Nanobody substitutions against actin-related protein 5

The target was actin-related protein 5 from asterids, possibly a single domain of it: MPFISQIQRQSDYHRFPPSVPIVIDNGASYFRIGWAGESEPRIIFRNIVQRPRHKTTGETVTIVGDHDPALLKYFDCTRSGPRSAFDADVVFQFEIMEYILDFAFDRLGADGSEIDHPVLITECPCNPVQSRSKMAELLFETYGVPSVAFGVAAAFSYKYNQKRGICDRNGLAICSGFTTSHVIPTVHIL

The starting nanobody, numbered sequentially along the chain rather than by an antibody scheme, was: QVQLQESGGGLVQAGGSLRLSCAASGSADDFANNTWYRQAPGKQREWVATMMDEDEKFYASSVEGRFTLSRDNAKNTVYLQMNSLKPEDTAVYYCNLSEGGLRYWGQGTQVTVSS

The two are predicted to dock like this:
């Protein structure tokens, strides 16, 4: 299924050694994905899915993130507004989350579903164990990731950039936006 | 450099128990994640459970409550305790160790659950 988006697919995915983590800021409003060690995420989009129907054929397509306004000519978007995997700050619809992750890894340049990089992914500080467990199952089962770390975006960005000497004294440039503002000591996977 | 050896598989009746072992040789101490996969004949490999280095454990929903991970660091061995076994659990079980982005696989151990 082609993704209808202005986001260009990255071409350098395979240049990153397997030891370099993929960093995901999975915010309720915005999804950000990139590589550990870089000062900015590679790909940013609204954390939503739409499933409009083609006006003449009735076929449903899946659109991740914002859609091209020209789609209004071909698809009935009035009955199927954007849907989020989130209830407040907690992921609860993992079928939607799977569409989001498929899109994100595809745009990052992965060739298939299997991801051979550690994944660092944000969650709200009070994320229920059940939601974290389901996210872990999705990442391990569907994407085959070698390891996962959960944390808050601000702590990931600051700690990693400080360790590598990349960030300024504030350490918040990567984490600005729609992430949870809580700061919690992160997992040592970095 | 790291080599993994699974053991503890066998034939067991439904409702029974087995304990699988994954012994690592070589150095694989820091931030190593141990994952169990299984594969039944003619099916794709299925994730079973992962133990992370902070004793955080995750289980596939199909095994939650029946399977338990544990670790003996002195023996450099991770265990998968499998209780209340079902015929659907019949598979070759593989141990995977992930360290610094590198993955190491064992040869697998057969688990057969008869009805």
């Amino acid at each position: 299924m082609p993704f209808i988006s202005q986001i260009q697919r990255q071409s350098d995915y395979h240049r990153f050694p397997p030891s370099v983590p993929i960093v995901i800021d999975n915010g309720a409003s915005y999804f950000r994905i990139g590589w550990a060690g870089e000062s900015e995420p590679r790909i940013i989009f609204r954390n939503i899915v739409q499933r409009p129907r083609h006006k003449t054929t009735g076929e449903t397509v899946t659109i991740v993130g914002d859609h091209d306004p020209a789609l209004l000519k071909y698809f009935d978007c009035t009955r199927s507004g954007p849907r989020s995997a989130f209830d407040a700050d907690v992921v609860f619809q993992f079928e939607i989350m799977e569409y989001i992750l498929d899109f994100a890894f595809d745009r990052l340049g992965a060739d298939g579903s299997e991801i051979d990089h550690p994944v660092l992914i944000t969650e709200c500080p009070c994320n229920p164990v059940q939601s974290r467990s389901k996210m872990a199952e999705l990442l391990f089962e569907t994407y085959g990731v070698p390891s996962v770390a959960f944390g808050v975006a601000a702590a990931f960005s600051y700690k990693y950039n400080q360790k590598r000497g990349i960030c300024d004294r504030n350490g918040l440039a990567i984490c600005s936006g729609f992430t949870t503002s809580h700061v919690i000591p992160t997992v040592h996977i970095l | 450099q790291v080599q993994l050896q699974e053991s503890g598989g066998g034939l067991v009746q439904a409702g029974g128990s087995l304990r699988l072992s994954c012994a690592a040789s070589g150095s694989a101490d820091d931030f190593a994640n141990n994952t169990w996969y299984r594969q039944a004949p003619g099916k794709q490999r299925e994730w079973v459970a992962t133990m992370m280095d902070e004793d955080e454990k995750f289980y596939a929903s199909s095994v939650e409550g029946r399977f338990t991970l544990s670790r003996d660091n002195a023996k450099n061995t991770v265990y998968l305790q499998m209780n209340s076994l079902k015929p659907e659990d019949t598979a070759v079980y593989y141990c995977n160790l992930s360290e610094g982005g590198l993955r190491y696989w064992g040869q697998g151990t057969q688990v057969t659950v008869s009805s």

All structures and outcomes here were computed predictions of the interface, and none was measured in a laboratory.

The first step, M52D in the binder's CDR2, produced a large predicted loss. The methionine had only grazed target V148, yet with aspartate the complex could not be modelled with confidence. A short, charged side chain probably suited this nonpolar spot poorly, since it would have to shed water with little in return. The starting design remained the running best.

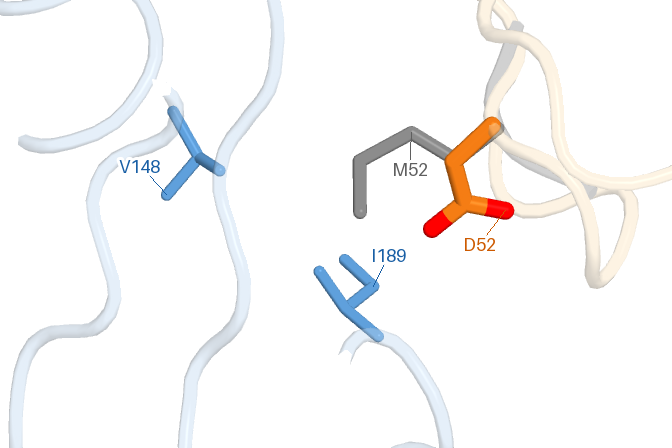
M52D is shown with target V148 and I189, with the old side chain gray, the new one orange and target residues blue, as in all close-ups. Only one of the repeated predictions is pictured each time, with dashes for its possible hydrogen bonds; some don't hold up in repeat predictions, and the text doesn't count them.

F58K, also in CDR2, underperformed badly in silico. The phenylalanine had rested against target R132, S133, A136 and F150, whereas the lysine variant had no reliable pose. Lysine would have brought a positive charge near R132 and into a partly hydrophobic patch, either of which could explain the result.

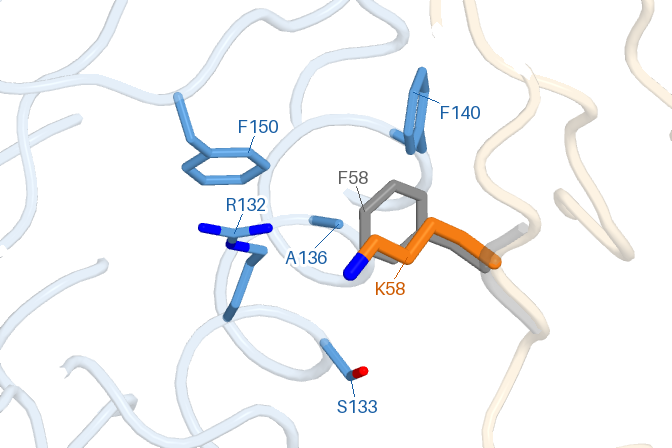
F58K is shown with target R132, S133, A136, F140 and F150.

N33Q in CDR1 came out ahead in the prediction. Asparagine had packed against target S147; glutamine kept that contact and added a hydrogen bond to the backbone of target V148. Its extra methylene apparently let the amide reach the main chain of this strand. The variant became the running best, and Q33 was carried forward.

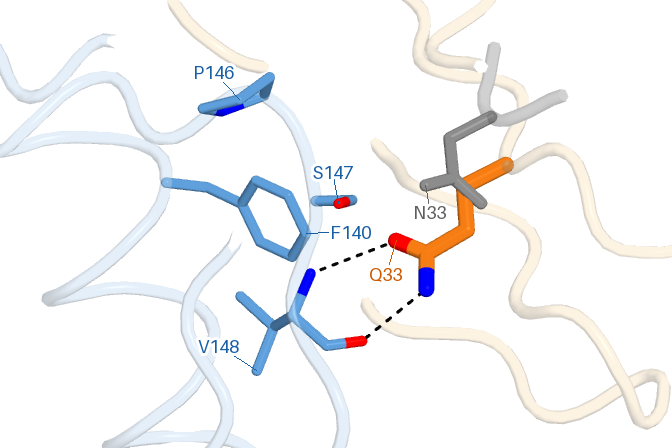
N33Q is shown with target F140, P146, S147 and V148.

The next step, T50A/G100P/G101H, left predicted affinity about unchanged. In CDR2, alanine 50 lay against target F140 as threonine had. In CDR3, where the glycines had only brushed the target around P18 and S19, proline met target R164 and histidine met S19. The pose shifted, bringing binder T35 and M52 against F140, while binder Q33 traded its bond to the V148 backbone for one to S147. The new contacts brought no net benefit, and the substitutions were not kept.

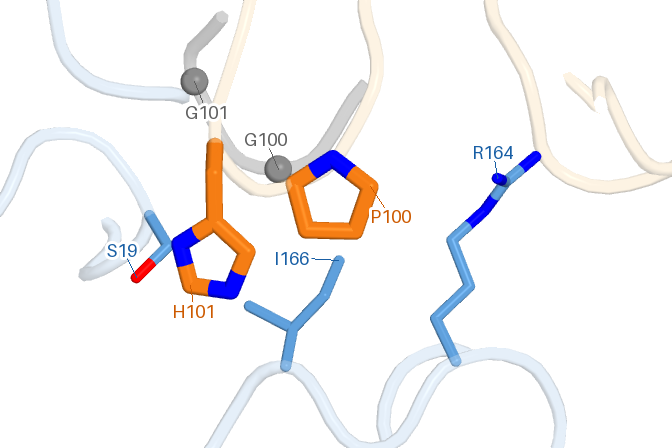
G100P and G101H are shown with target S19, R164 and I166.

F31I in CDR1 was expected to reduce affinity. Neither side chain at position 31 touched the target consistently, although binder S61, in the framework, lost a hydrogen bond to target E137. An indirect effect on the loop was possible, but the local contacts did not explain the outcome. The running best kept F31.

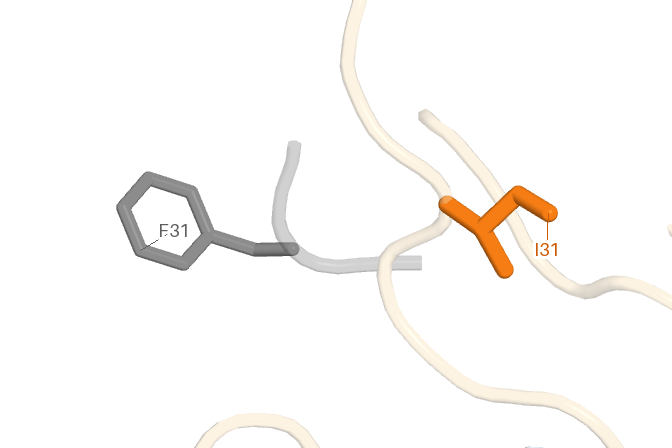
F31I is shown with no target residue near enough to be drawn.

With S98A in CDR3, the design came out behind in the prediction. Alanine still packed against target P146 but could not make serine's hydrogen bond to that residue's backbone. Because the substitution removed only a hydroxyl, it gave fairly direct evidence that this bond was useful, and S98 stayed.

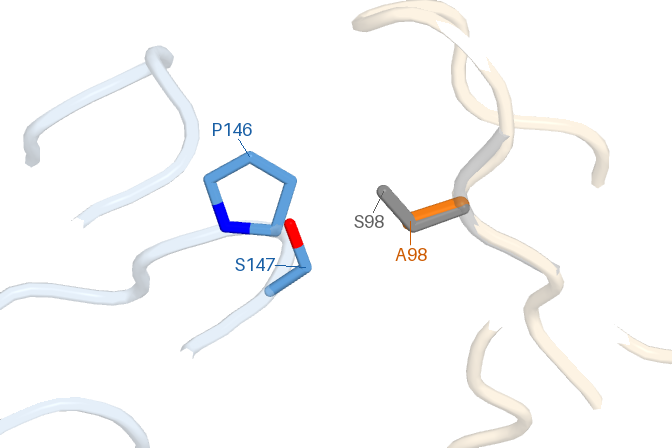
S98A is shown with target P146 and S147.

A large predicted loss followed from F58Y/S98N/R103Y, which spanned CDR2 and CDR3. In the running best, F58 lay against the target's R132 to A136 helical stretch and F150, while S98 and R103 flanked target P146 and bonded to the backbones of P146 and G144, respectively. The variant gave no dependable pose, and this step alone could not show which substitution was responsible.

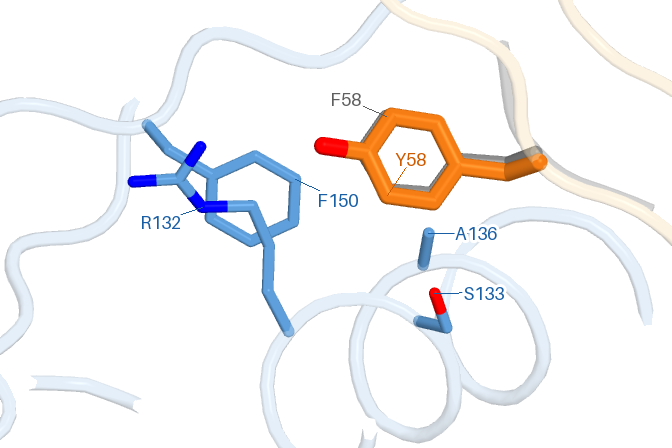
F58Y is shown with target R132, S133, A136 and F150.

R103W on its own fell far behind in the prediction. The binder's arginine had packed along target P146 and donated a hydrogen bond to the G144 backbone; with tryptophan, no convincing complex emerged. A ring can stack on proline, but it probably could not reproduce the reach and bonding geometry of arginine's flexible chain and guanidinium tip.

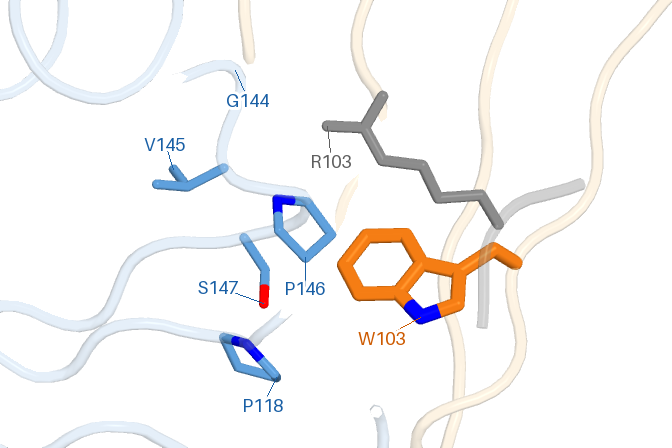
R103W is shown with target P118, G144, V145, P146 and S147.

Q33V/T35W/M52I, in CDR1 and CDR2, was expected to reduce affinity sharply. In the running best, Q33 bonded to the backbone of target V148, M52 packed on that same residue, and T35 lightly touched target F140. The variant's binding pose was unresolved. Valine could not supply the side-chain hydrogen bond, and tryptophan may have crowded F140, but their effects could not be separated from that of isoleucine.

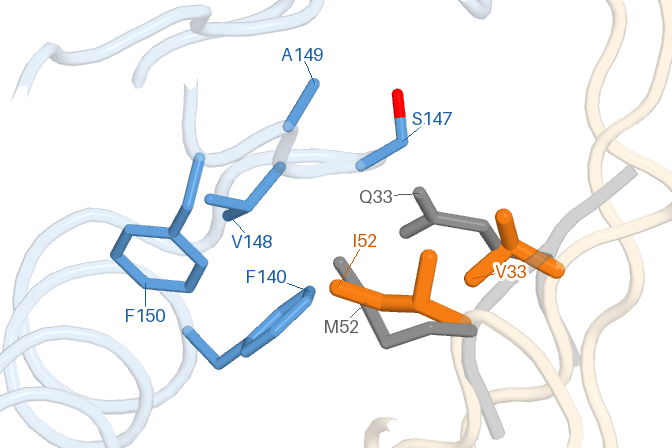
Q33V and M52I are shown with target F140, S147, V148, A149 and F150.

The CDR1 combination F31D/Q33W/T35V also underperformed by a wide margin in silico, and the model could not place it confidently. Of the replaced residues, only Q33 had made firm target contacts, with S147 and V148. Exchanging its slender amide for a bulky indole was a plausible cause, though the new charge at 31 or the lost hydroxyl at 35 could also have mattered.

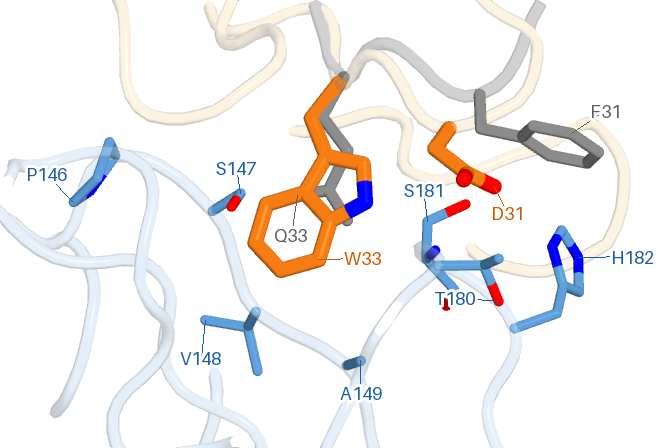
F31D and Q33W are shown with target P146 to A149 and T180 to H182.

F58Y alone came out about level in the prediction. Tyrosine kept the packing on target R132, S133 and A136 but no longer reached F150. As the pose shifted, binder M52 settled against target F140, and binder E56 lost its salt bridge to R132. The added hydroxyl was thus tolerated without benefit, which suggested that the earlier F58Y/S98N/R103Y loss arose in CDR3. The running best kept F58.

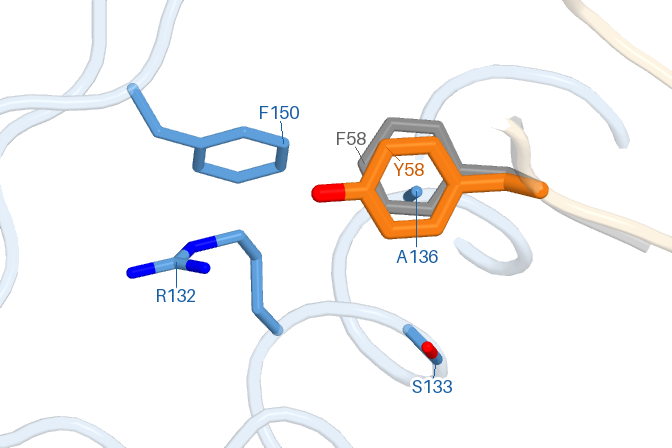
F58Y is shown with target R132, S133, A136 and F150.

F31W/E56D/Y59K brought a predicted loss. Tryptophan 31, like phenylalanine, found no stable partner on the target. In CDR2, the shorter aspartate 56 preserved the salt bridge to target R132, while lysine 59 gave up tyrosine's faint contact with target E137 and formed no lasting ion pair. The pose moved, but these small contact changes did not identify a cause, and the variant was dropped.

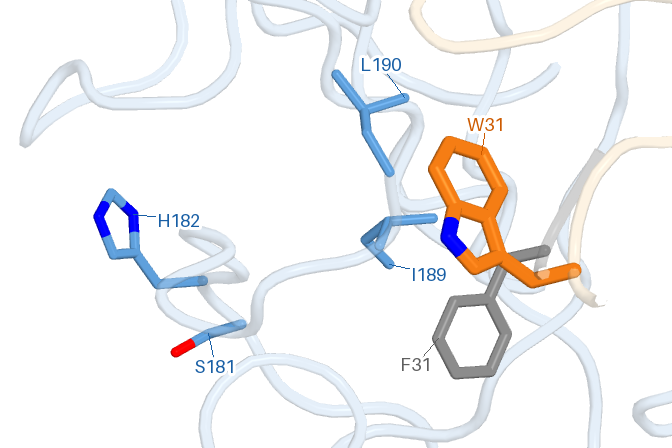
F31W is shown with target S181, H182, I189 and L190.

F58W/G100L/G101S underperformed heavily in silico. Tryptophan 58 spread over target R132, A136, F140, V148 and F150, leaving S133. In CDR3, leucine 100 only skimmed the surface, while serine 101 bonded to the backbones of target P18 and S19. In the shifted pose, binder W47 gained packing on A136 and binder S61 lost a hydrogen bond to E137. The larger ring or the loss of flexible glycines may have imposed strain; the added contacts were evidently no guarantee of a better design.

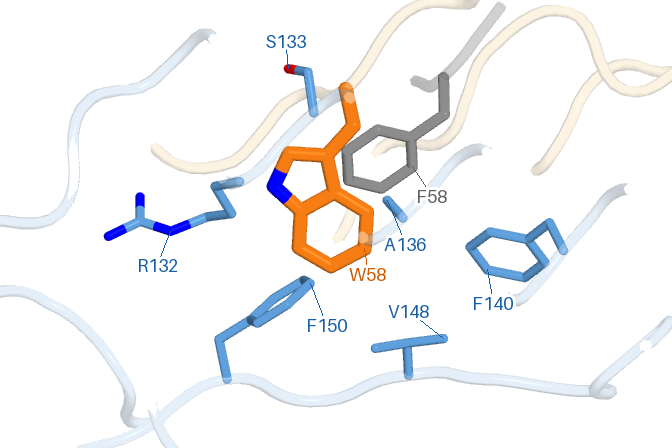
F58W is shown with target R132, S133, A136, F140, V148 and F150.

F31L made no appreciable difference in the prediction. Leucine, like phenylalanine, had no persistent target contact. An aromatic ring therefore seemed unnecessary here, although the contacts did not reveal why leucine was tolerated when isoleucine had not been. The running best was still the N33Q design.

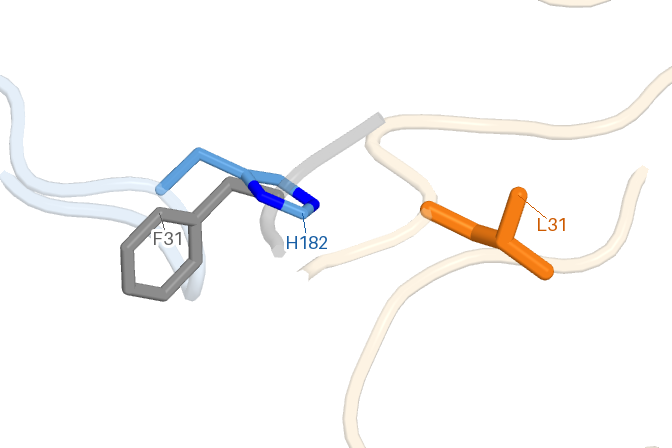
F31L is shown with target H182.

For R103Y alone, the predicted loss was large. Arginine's bond to the target G144 backbone and its packing on P146 gave way to a complex with no trustworthy pose. Tyrosine's hydroxyl was apparently no substitute for the guanidinium group, and this substitution was enough to account for the earlier F58Y/S98N/R103Y result.

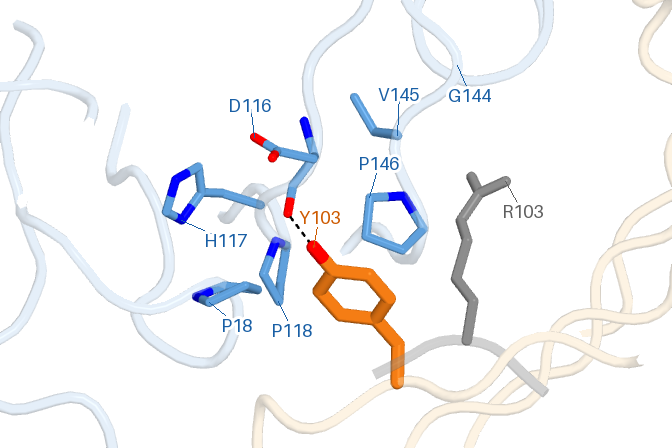
R103Y is shown with target D116, P118, G144, V145 and P146.

R103G was likewise expected to reduce affinity greatly, and its pose was again uncertain. Glycine removed the side chain that had engaged target G144 and P146. Excess bulk therefore could not be the whole explanation at this position: the common factor was the absence of arginine, with its length, charge and hydrogen-bond donors.

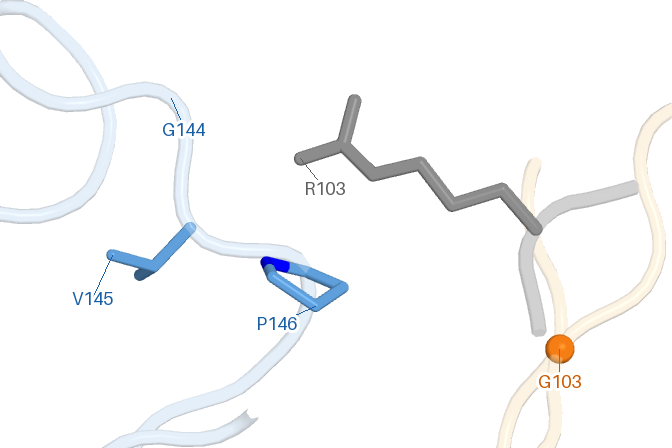
R103G is shown with target G144, V145 and P146.

F31I/E54D/F58I came out far ahead in the prediction and became the running best. Positions 31 in CDR1 and 54 in CDR2 had no consistent target contact before or after. Isoleucine 58 packed only on target R132, giving up S133, A136 and F150. The pose shifted so that binder W47 reached A136 and the backbone of binder Y59 bonded to S133, while binder S61 lost its hydrogen bonds to E137. A smaller residue at 58 may have let its neighbors sit better against the helix. However, neither F58I nor E54D was tested alone, and F31I alone had underperformed, so the gain could be assigned only to the combination.

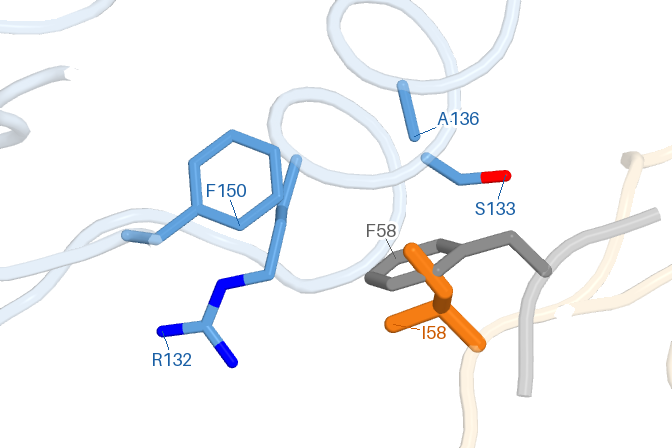
F58I is shown with target R132, S133, A136 and F150.

The best design overall carried F31I/N33Q/E54D/F58I. It had a confidently modelled interface and far outperformed the start in silico. Its sequence was: QVQLQESGGGLVQAGGSLRLSCAASGSADDIAQNTWYRQAPGKQREWVATMMDDDEKIYASSVEGRFTLSRDNAKNTVYLQMNSLKPEDTAVYYCNLSEGGLRYWGQGTQVTVSS

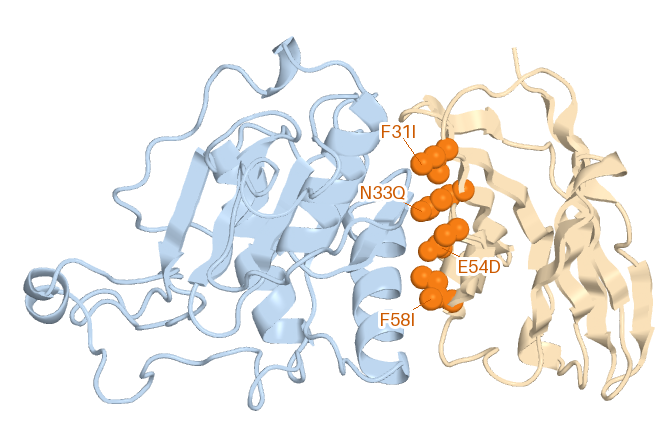
The final complex is shown with the target pale blue, the binder pale orange and the side chains that differ from the start as orange spheres.

The predictions favored a binder that covered the target's helical face from R132 to E141. Framework W47 lay across A136, E137, F140 and E141 and bonded to E141 through its backbone, though it was never varied. Binder T50 met F140, M52 met F150, and the Y59 backbone bonded to S133. Target R132 was paired with an acid at binder position 56 and an uncharged, hydrophobic side chain at 58, with isoleucine there in the best combination. Binder E46 remained close to target E141, a like-charge pairing whose removal was not tested.

Beside the helix, the predictions favored side chains able to hydrogen-bond to the target's exposed backbone: glutamine at 33 for V148, serine at 98 for P146, and above all arginine at 103, which in the final model reached both G144 and I115. The backbone of binder G100 also bonded to that of target S19, and replacing the glycines at 100 and 101 brought no gain in the combinations tried. The predictions argued against aspartate at 52, lysine at 58, removing the hydroxyl at 98, and aromatic residues or glycine at 103. Combinations that replaced Q33 with a hydrophobic residue, or added bulk at 58 and in CDR3 together, were also strongly disfavored.